The target is a bacterial methylated-DNA--protein-cysteine methyltransferase.

Target sequence: MNLLHVDTPVGRLGLAAQEDALAMVLLPGEAAPQGCHPAPTPLLREAARQLQAYFKRGLRLFDLPLAPAGTPFQLAVWEAVRGVPYGCTASYAHIAARAGRPGSARAAGAANGRNPLPLVTPCHRVVGSDGSLTGYRGGLALKRFLLDLEQGRASPGMPHG

Starting minibinder sequence: SLIDYSEKELKKLEKEFEKILNKLFELYEKSKNSSKNPFSAEDLEILLQDELYHFAKKKNMSKKQSKKIKAKFFKKLREFLKQ

A model of the two together, with the target as the first chain:
């Protein structure tokens, strides 16, 4: 896979593409999988530009070709998560229903946690039905920062990972 | 880059995955005794499918052997749910 790193307010992100589609976003401190090599392709430069625009609150909807790998259920969950609007949240139960498996909120939560494209597939927007954040691959501080950013409440001094 | 493991190696991988399966069964049984966060048999089925997919990917297993291990462990799941 082709790899490009991009500096953002939350740290250095990795972007991995397979041919002409974005396959992975690596959160700060995450290692690239084997077979990735530096190649700043036009696709990866555009993905980096959109990520930087997102953090400057100049982009609300990512427009990139995506190739996430997963089970049919995982793909359905990630598609449902991409439907959660900027600045909004959805419960795990809501995502499970949208993925075609109402009553499987726990499985939807596990799939959300395995999201290969954080930010672009906005898994940080999925929360408990009581509003609790419960978990996030990049940590709860990052999840809260992203939610606050989208609602116009981003705190100064967000820790870099 | 996919690996077609020997029978001895495959048996070792199956034993490794059985630990994951037993943990899922344990969590499912514990959920029956809690009204706060139960999960369904459908949740268990989906979680097994997801764990098998990621295990096979982590181990770079051939598609043939991935299908064989999936069939074996879904048989175990069906037997567990009949209890």
């Amino acid at each position: 896979m082709n790899l490009l790193h991009v500096d953002t307010p939350v740290g250095r992100l990795g972007l991995a593409a397979q041919e002409d589609a974005l396959a992975m976003v690596l959160l700060p401190g995450e290692a690239a999988p084997q077979g990735c090599h530096p190649a700043p392709t036009p696709l990866l430069r555009e993905a980096a530009r959109q990520l930087q625009a997102y953090f400057k609150r100049g982009l609300r909807l990512f427009d990139l070709p995506l190739a996430p790998a997963g089970t049919p259920f995982q793909l359905a969950v990630w598609e449902a998560v991409r439907g959660v609007p900027y600045g909004c949240t959805a419960s795990y139960a809501h995502i499970a229903a949208r993925a075609g498996r109402p009553g499987s909120a726990r499985a939807a939560g596990a799939a959300n946690g395995r999201n290969p494209l954080p930010l672009v597939t906005p898994c940080h927007r999925v929360v408990g039905s009581d509003g609790s954040l419960t978990g996030y691959r990049g940590g709860l501080a990052l999840k809260r920062f992203l939610l606050d950013l989208e609602q116009g409440r981003a705190s100064p001094g967000m820790p870099h990972g | 880059s996919l690996i077609d493991y020997s029978e001895k190696e495959l048996k070792k991988l199956e034993k490794e995955f059985e630990k994951i399966l037993n943990k899922l069964f344990e969590l499912y049984e514990k959920s029956k005794n809690s009204s706060k966060n139960p999960f369904s048999a459908e949740d268990l089925e989906i979680l097994l499918q997801d764990e098998l997919y990621h295990f096979a990917k982590k181990k770079n297993m051939s598609k043939k052997q991935s299908k064989k291990i999936k069939a074996k462990f879904f048989k175990k799941l069906r037997e567990f749910l009949k209890q």

All structures here were predicted by computer, and the effect of each change was calculated from the modelled interface rather than measured.

The first mutant carried K58E, in helix 2 of the binder, and predicted affinity increased. Neither the lysine nor the glutamate made a consistent contact with the target, so the contacts did not explain the gain. One possibility is that a more negative binder suited a site containing the target arginines R101, R106 and R114. K58E was kept.

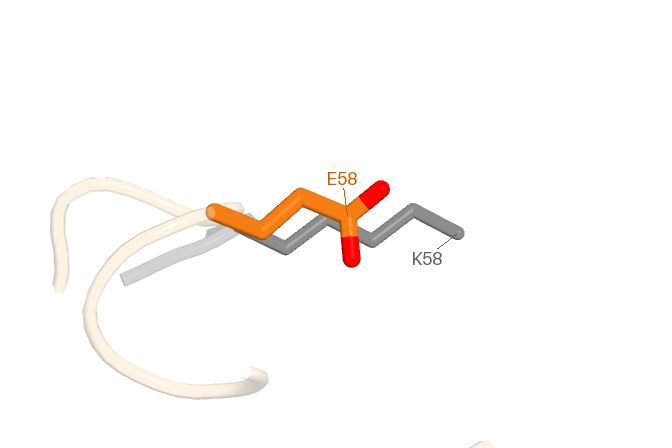
K58E, with the old side chain in gray and the new one in orange; target residues are blue in the close-ups, but none is near enough to appear here. Only one of the repeated predictions is pictured each time, with dashes for its possible hydrogen bonds; the text counts only contacts that most of the models share.

Adding H54Y/K57M to that design decreased predicted affinity. In helix 2, Y54 did what the histidine had done, hydrogen bonding to target Q74 and lying against Q74 and R114, while M57 gave up the lysine's faint contact with target A69. Elsewhere, binder E42 gained a hydrogen bond to target S104, but binder L47 lost its contact with target A107. The larger ring may have shifted the helix, although the two substitutions could not be judged separately. Both were dropped.

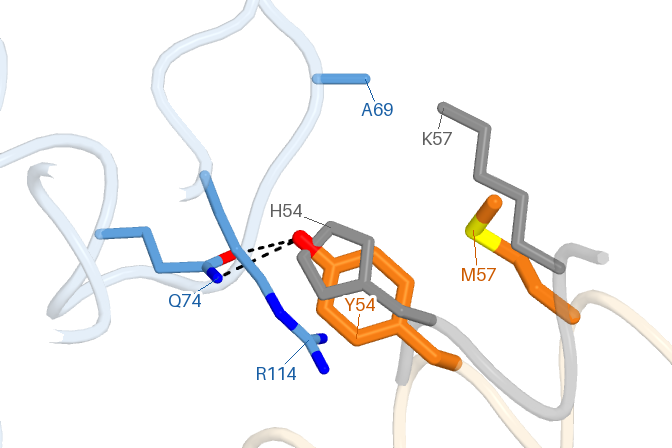
H54Y/K57M, shown with target A69, Q74 and R114.

With E42N, predicted affinity also fell. This helix 2 glutamate had formed a salt bridge with target R101, whereas the shorter, neutral asparagine hydrogen bonded to target S104. The new bond apparently did not make up for the lost charge pair, and E42 stayed.

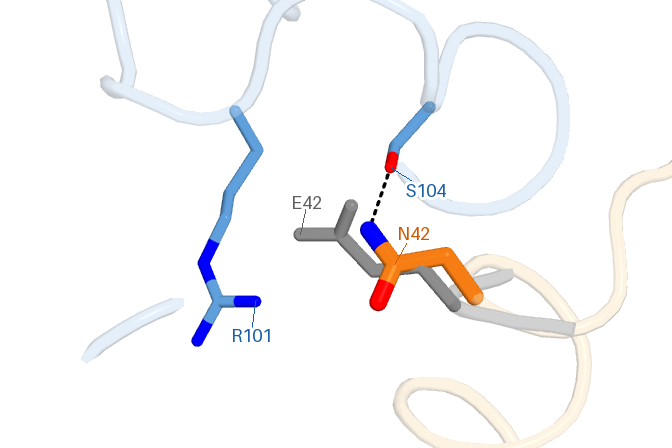
E42N alongside target R101 and S104.

L47I, in helix 2, produced a large increase in predicted affinity. Leucine had rested against target A107, and isoleucine reached both A107 and A110. Binder D43 also picked up a hydrogen bond to the backbone of target R106. Isoleucine is the same size as leucine but branches closer to the main chain, which probably fitted the shallow nonpolar surface of these helical alanines better. The best design so far now carried L47I/K58E.

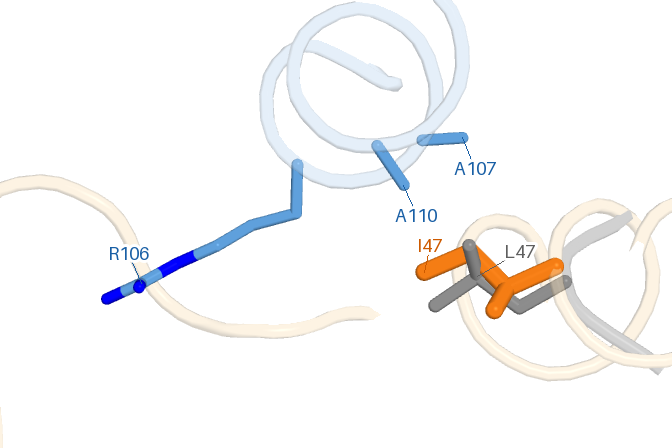
L47I with target R106, A107 and A110.

With N33K, predicted affinity stayed about level. The position lay in binder helix 1, and neither side chain engaged the target in any lasting way. An extra positive charge seemed to matter little there, so any charge effect behind K58E probably depended on location. The substitution was not carried forward.

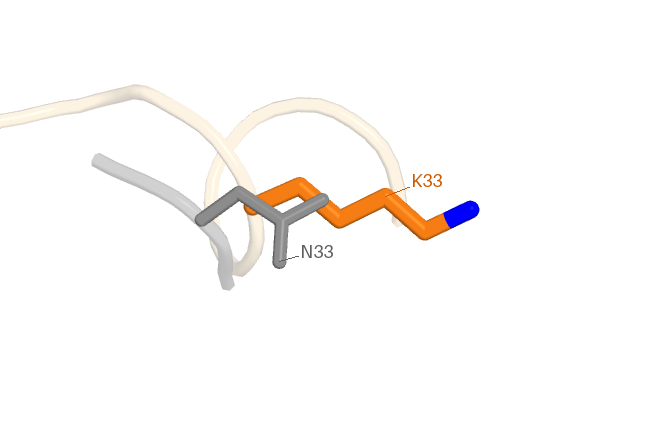
N33K, with no target residue close enough to be drawn.

The double mutant P38W/Y53H decreased predicted affinity sharply. Before the change, P38 in the binder's loop had only grazed target R106, while Y53 in helix 2 had lain against target G70 and T71 and hydrogen bonded to the G70 backbone. The mutant could not be placed reliably on the target, so its contacts were unknown. Losing proline may have loosened the loop, or histidine may have been too short to do the tyrosine's job. Neither substitution was kept.

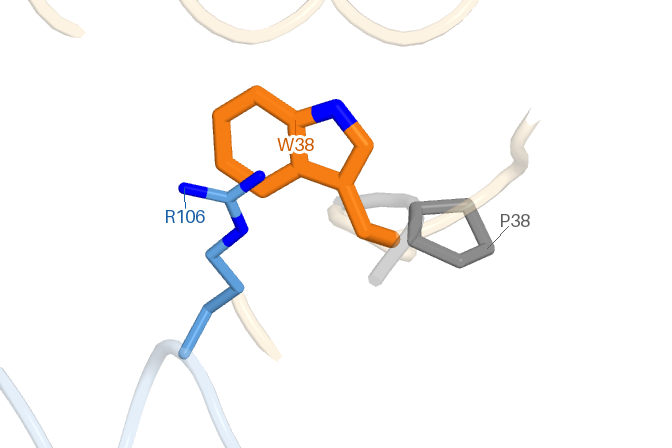
P38W near target R106, with the mutant laid onto the earlier design's pose.

H54D left predicted affinity essentially unchanged. Aspartate preserved the hydrogen bond to target Q74 and the contact with target R114, and it traded packing against Q74 for a salt bridge with R114. The gain and loss plausibly cancelled, a reminder that a new salt bridge need not improve a design. The best design so far retained H54.

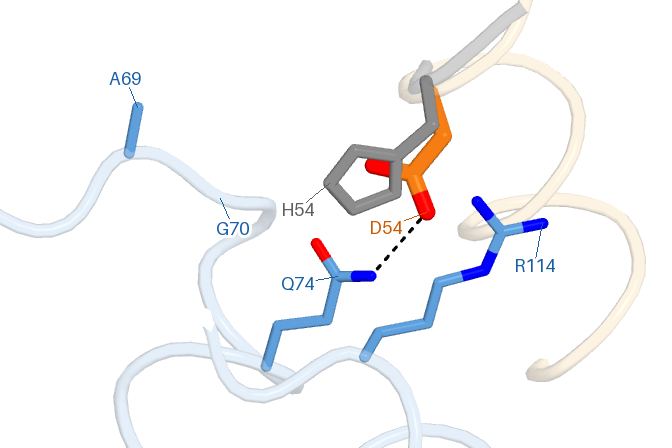
H54D among target A69, G70, Q74 and R114.

E51D/H54R led to a large decrease in predicted affinity. At position 51 of helix 2, the shorter aspartate maintained the glutamate's salt bridge with target R114. R54, however, lost the histidine's hydrogen bond and packing with target Q74 and brought a positive charge up against R114. Binder D43 also lost its bond to the target R106 backbone. Repulsion between the arginines was a likely contributor, given that aspartate had been tolerated at 54, but a cost from E51D could not be excluded. The pair was discarded.

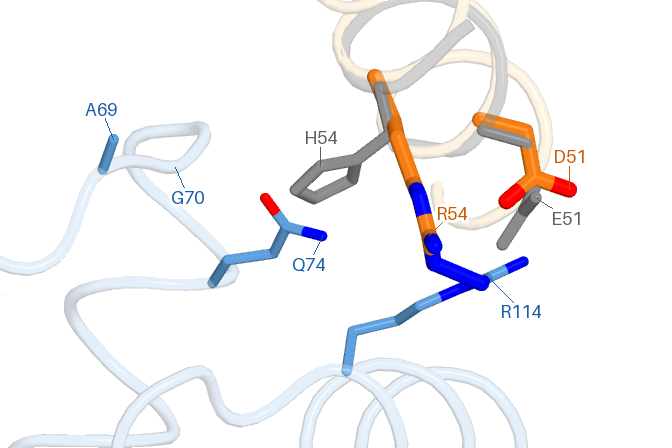
E51D/H54R, shown with target A69, G70, Q74 and R114.

Next came Y53K, and predicted affinity dropped steeply. Tyrosine had laid its ring on the target loop at G70 and T71 and hydrogen bonded to the backbone there, while the lysine mutant gave no trustworthy bound structure. Glycine leaves the backbone exposed, offering a surface that probably suited a flat ring better than a flexible, charged chain. Replacing Y53 could therefore be costly on its own, though this did not settle what had happened in P38W/Y53H. Tyrosine stayed.

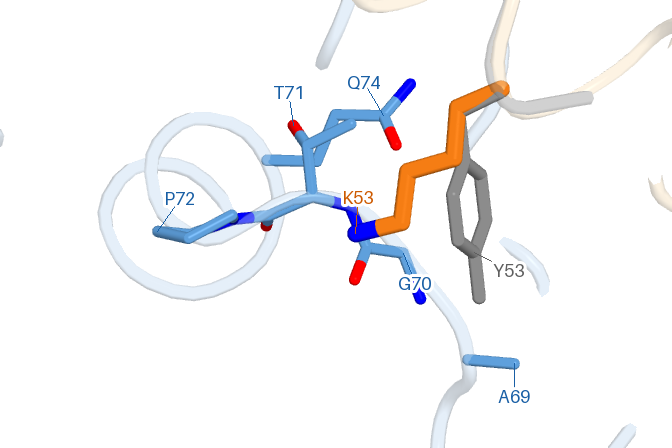
Y53K superimposed on the earlier design's pose, with target A69, G70, T71, P72 and Q74.

I47Q greatly decreased predicted affinity relative to the best design so far. Glutamine still touched target A107 and A110, just as isoleucine had, so the contact partners alone did not account for the result. Most likely the polar amide paid a price for leaving water to sit against methyl groups that could not hydrogen bond with it. It was not kept.

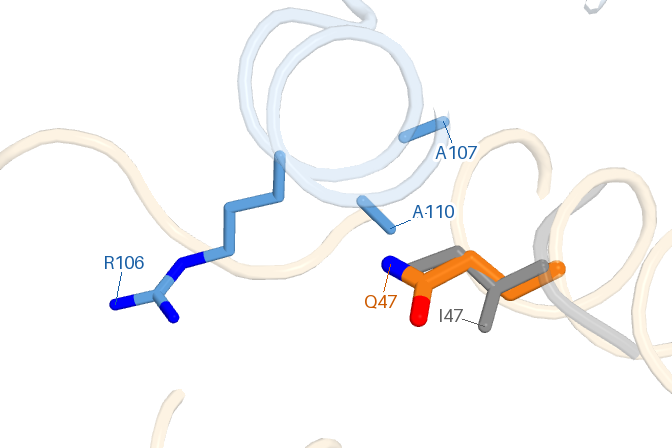
I47Q beside target R106, A107 and A110.

At the same position, I47F also brought a large decrease in predicted affinity. Where isoleucine had fitted against the target alanines, no dependable binding arrangement emerged for phenylalanine. Its ring may have been too bulky for the space. Taken with leucine and glutamine, this suggested that the position needed a particular shape as well as nonpolar character, and I47 remained.

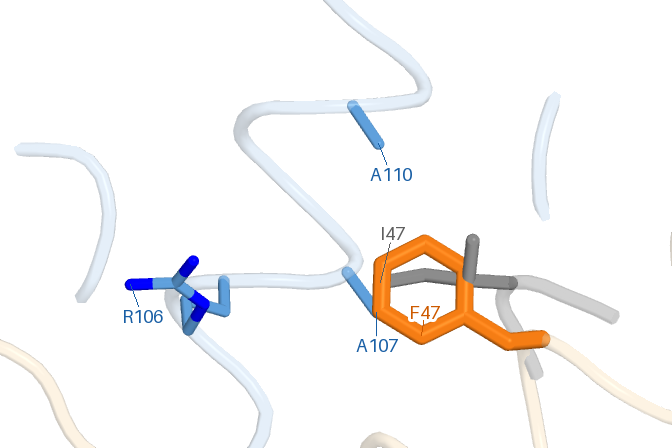
I47F with target R106, A107 and A110.

In the D50N mutant, predicted affinity fell sharply. The helix 2 aspartate had hydrogen bonded to target T71 and rested against T71 and Q74, but with asparagine the modelled complex was too doubtful to assign contacts. The two side chains are nearly the same size, so the site probably needed the carboxylate's negative charge or its ability to accept hydrogen bonds at both oxygens. D50 was left in place.

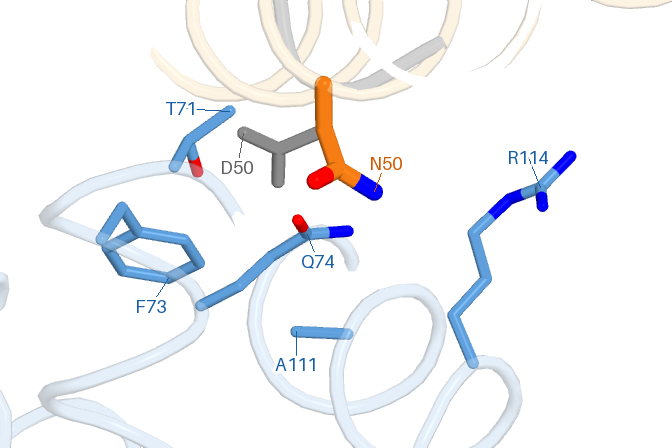
D50N laid onto the earlier design's pose, with target T71, F73, Q74, A111 and R114.

After N37R, predicted affinity hardly moved. This binder loop residue hydrogen bonded to target R106 through its own backbone, both before and after the substitution. That probably explained why such a different side chain was tolerated. With nothing gained, N37 was retained.

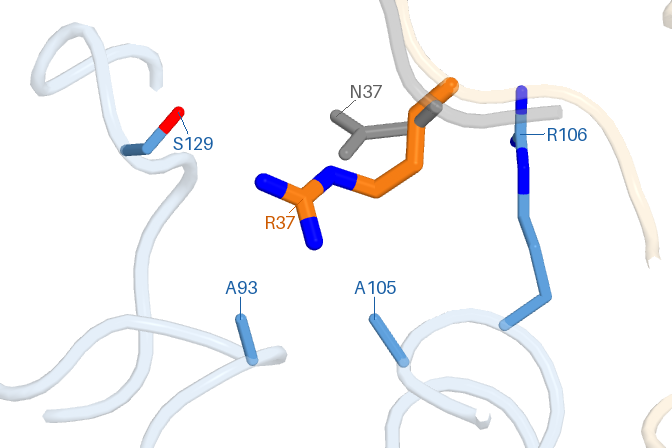
N37R, shown with target A93, A105, R106 and S129.

D43L decreased predicted affinity by a wide margin. The helix 2 aspartate had nestled against target S104, R106 and A107 and hydrogen bonded to the backbone of R106 and A107, whereas the leucine mutant's placement was too uncertain to read. Backbone NH groups near the start of a helix are good partners for a carboxylate. Leucine's side chain cannot accept hydrogen bonds and would presumably have left those groups unsatisfied. D43 stayed.

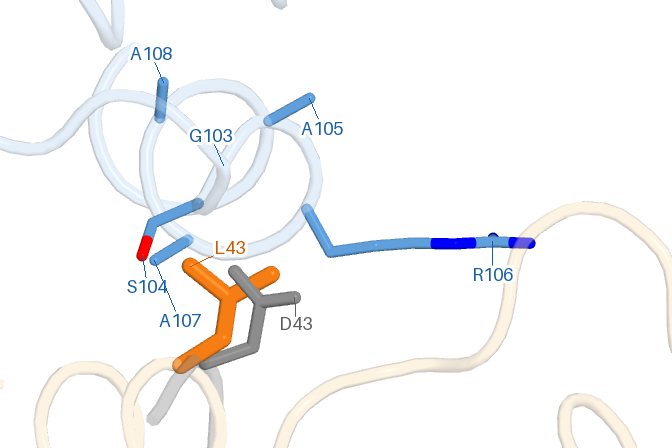
D43L laid onto the earlier design's pose, with target residues G103 through A108.

Q49E/K57R, both in helix 2, increased predicted affinity. Position 49 only brushed target T71 as either glutamine or glutamate, while R57 settled against target A69, which the lysine had scarcely reached. That closer contact may have helped, as may the extra negative charge at 49, but neither substitution was tested alone. Both were kept.

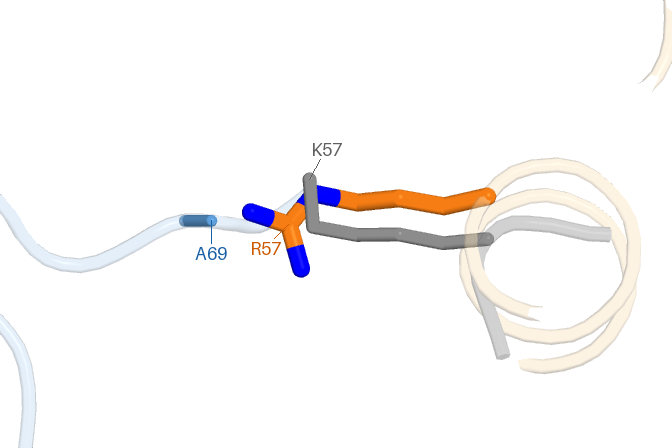
K57R next to target A69.

The best design overall was L47I/Q49E/K57R/K58E, with a confidently modelled interface and a large increase in predicted affinity over the start.

Final sequence: SLIDYSEKELKKLEKEFEKILNKLFELYEKSKNSSKNPFSAEDLEIILEDELYHFAREKNMSKKQSKKIKAKFFKKLREFLKQ

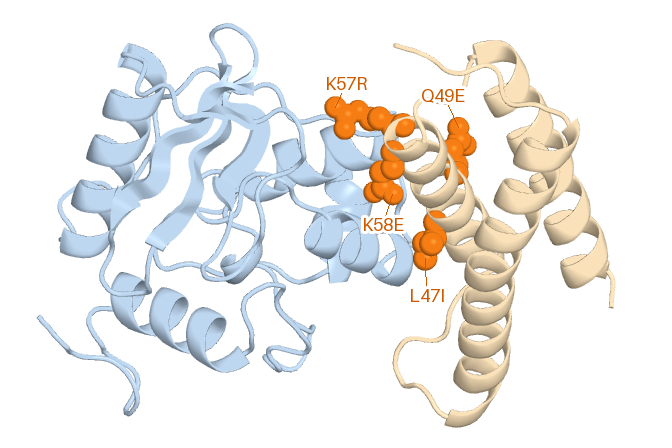
The final complex, with the target in pale blue, the binder in pale orange and the side chains that differ from the start as orange spheres.

For this target, the predictions favored an interface carried mainly by binder helix 2. They called for isoleucine at 47 against target A107 and A110, tyrosine at 53 on the target loop around G70, aspartate at 43 against the target backbone near A107, and aspartate at 50 beside target T71 and Q74. Binder E42 and E51 paired with target R101 and R114, respectively, and position 54 accepted histidine or aspartate next to target Q74. In the binder loop, F39 and the backbone of residue 37 held target R106.

The predictions argued against neutralizing the acids at binder positions 42, 43 or 50, placing a polar or bulky aromatic residue at 47, or replacing Y53. Less directly, they also disfavored a positive side chain beside target R114.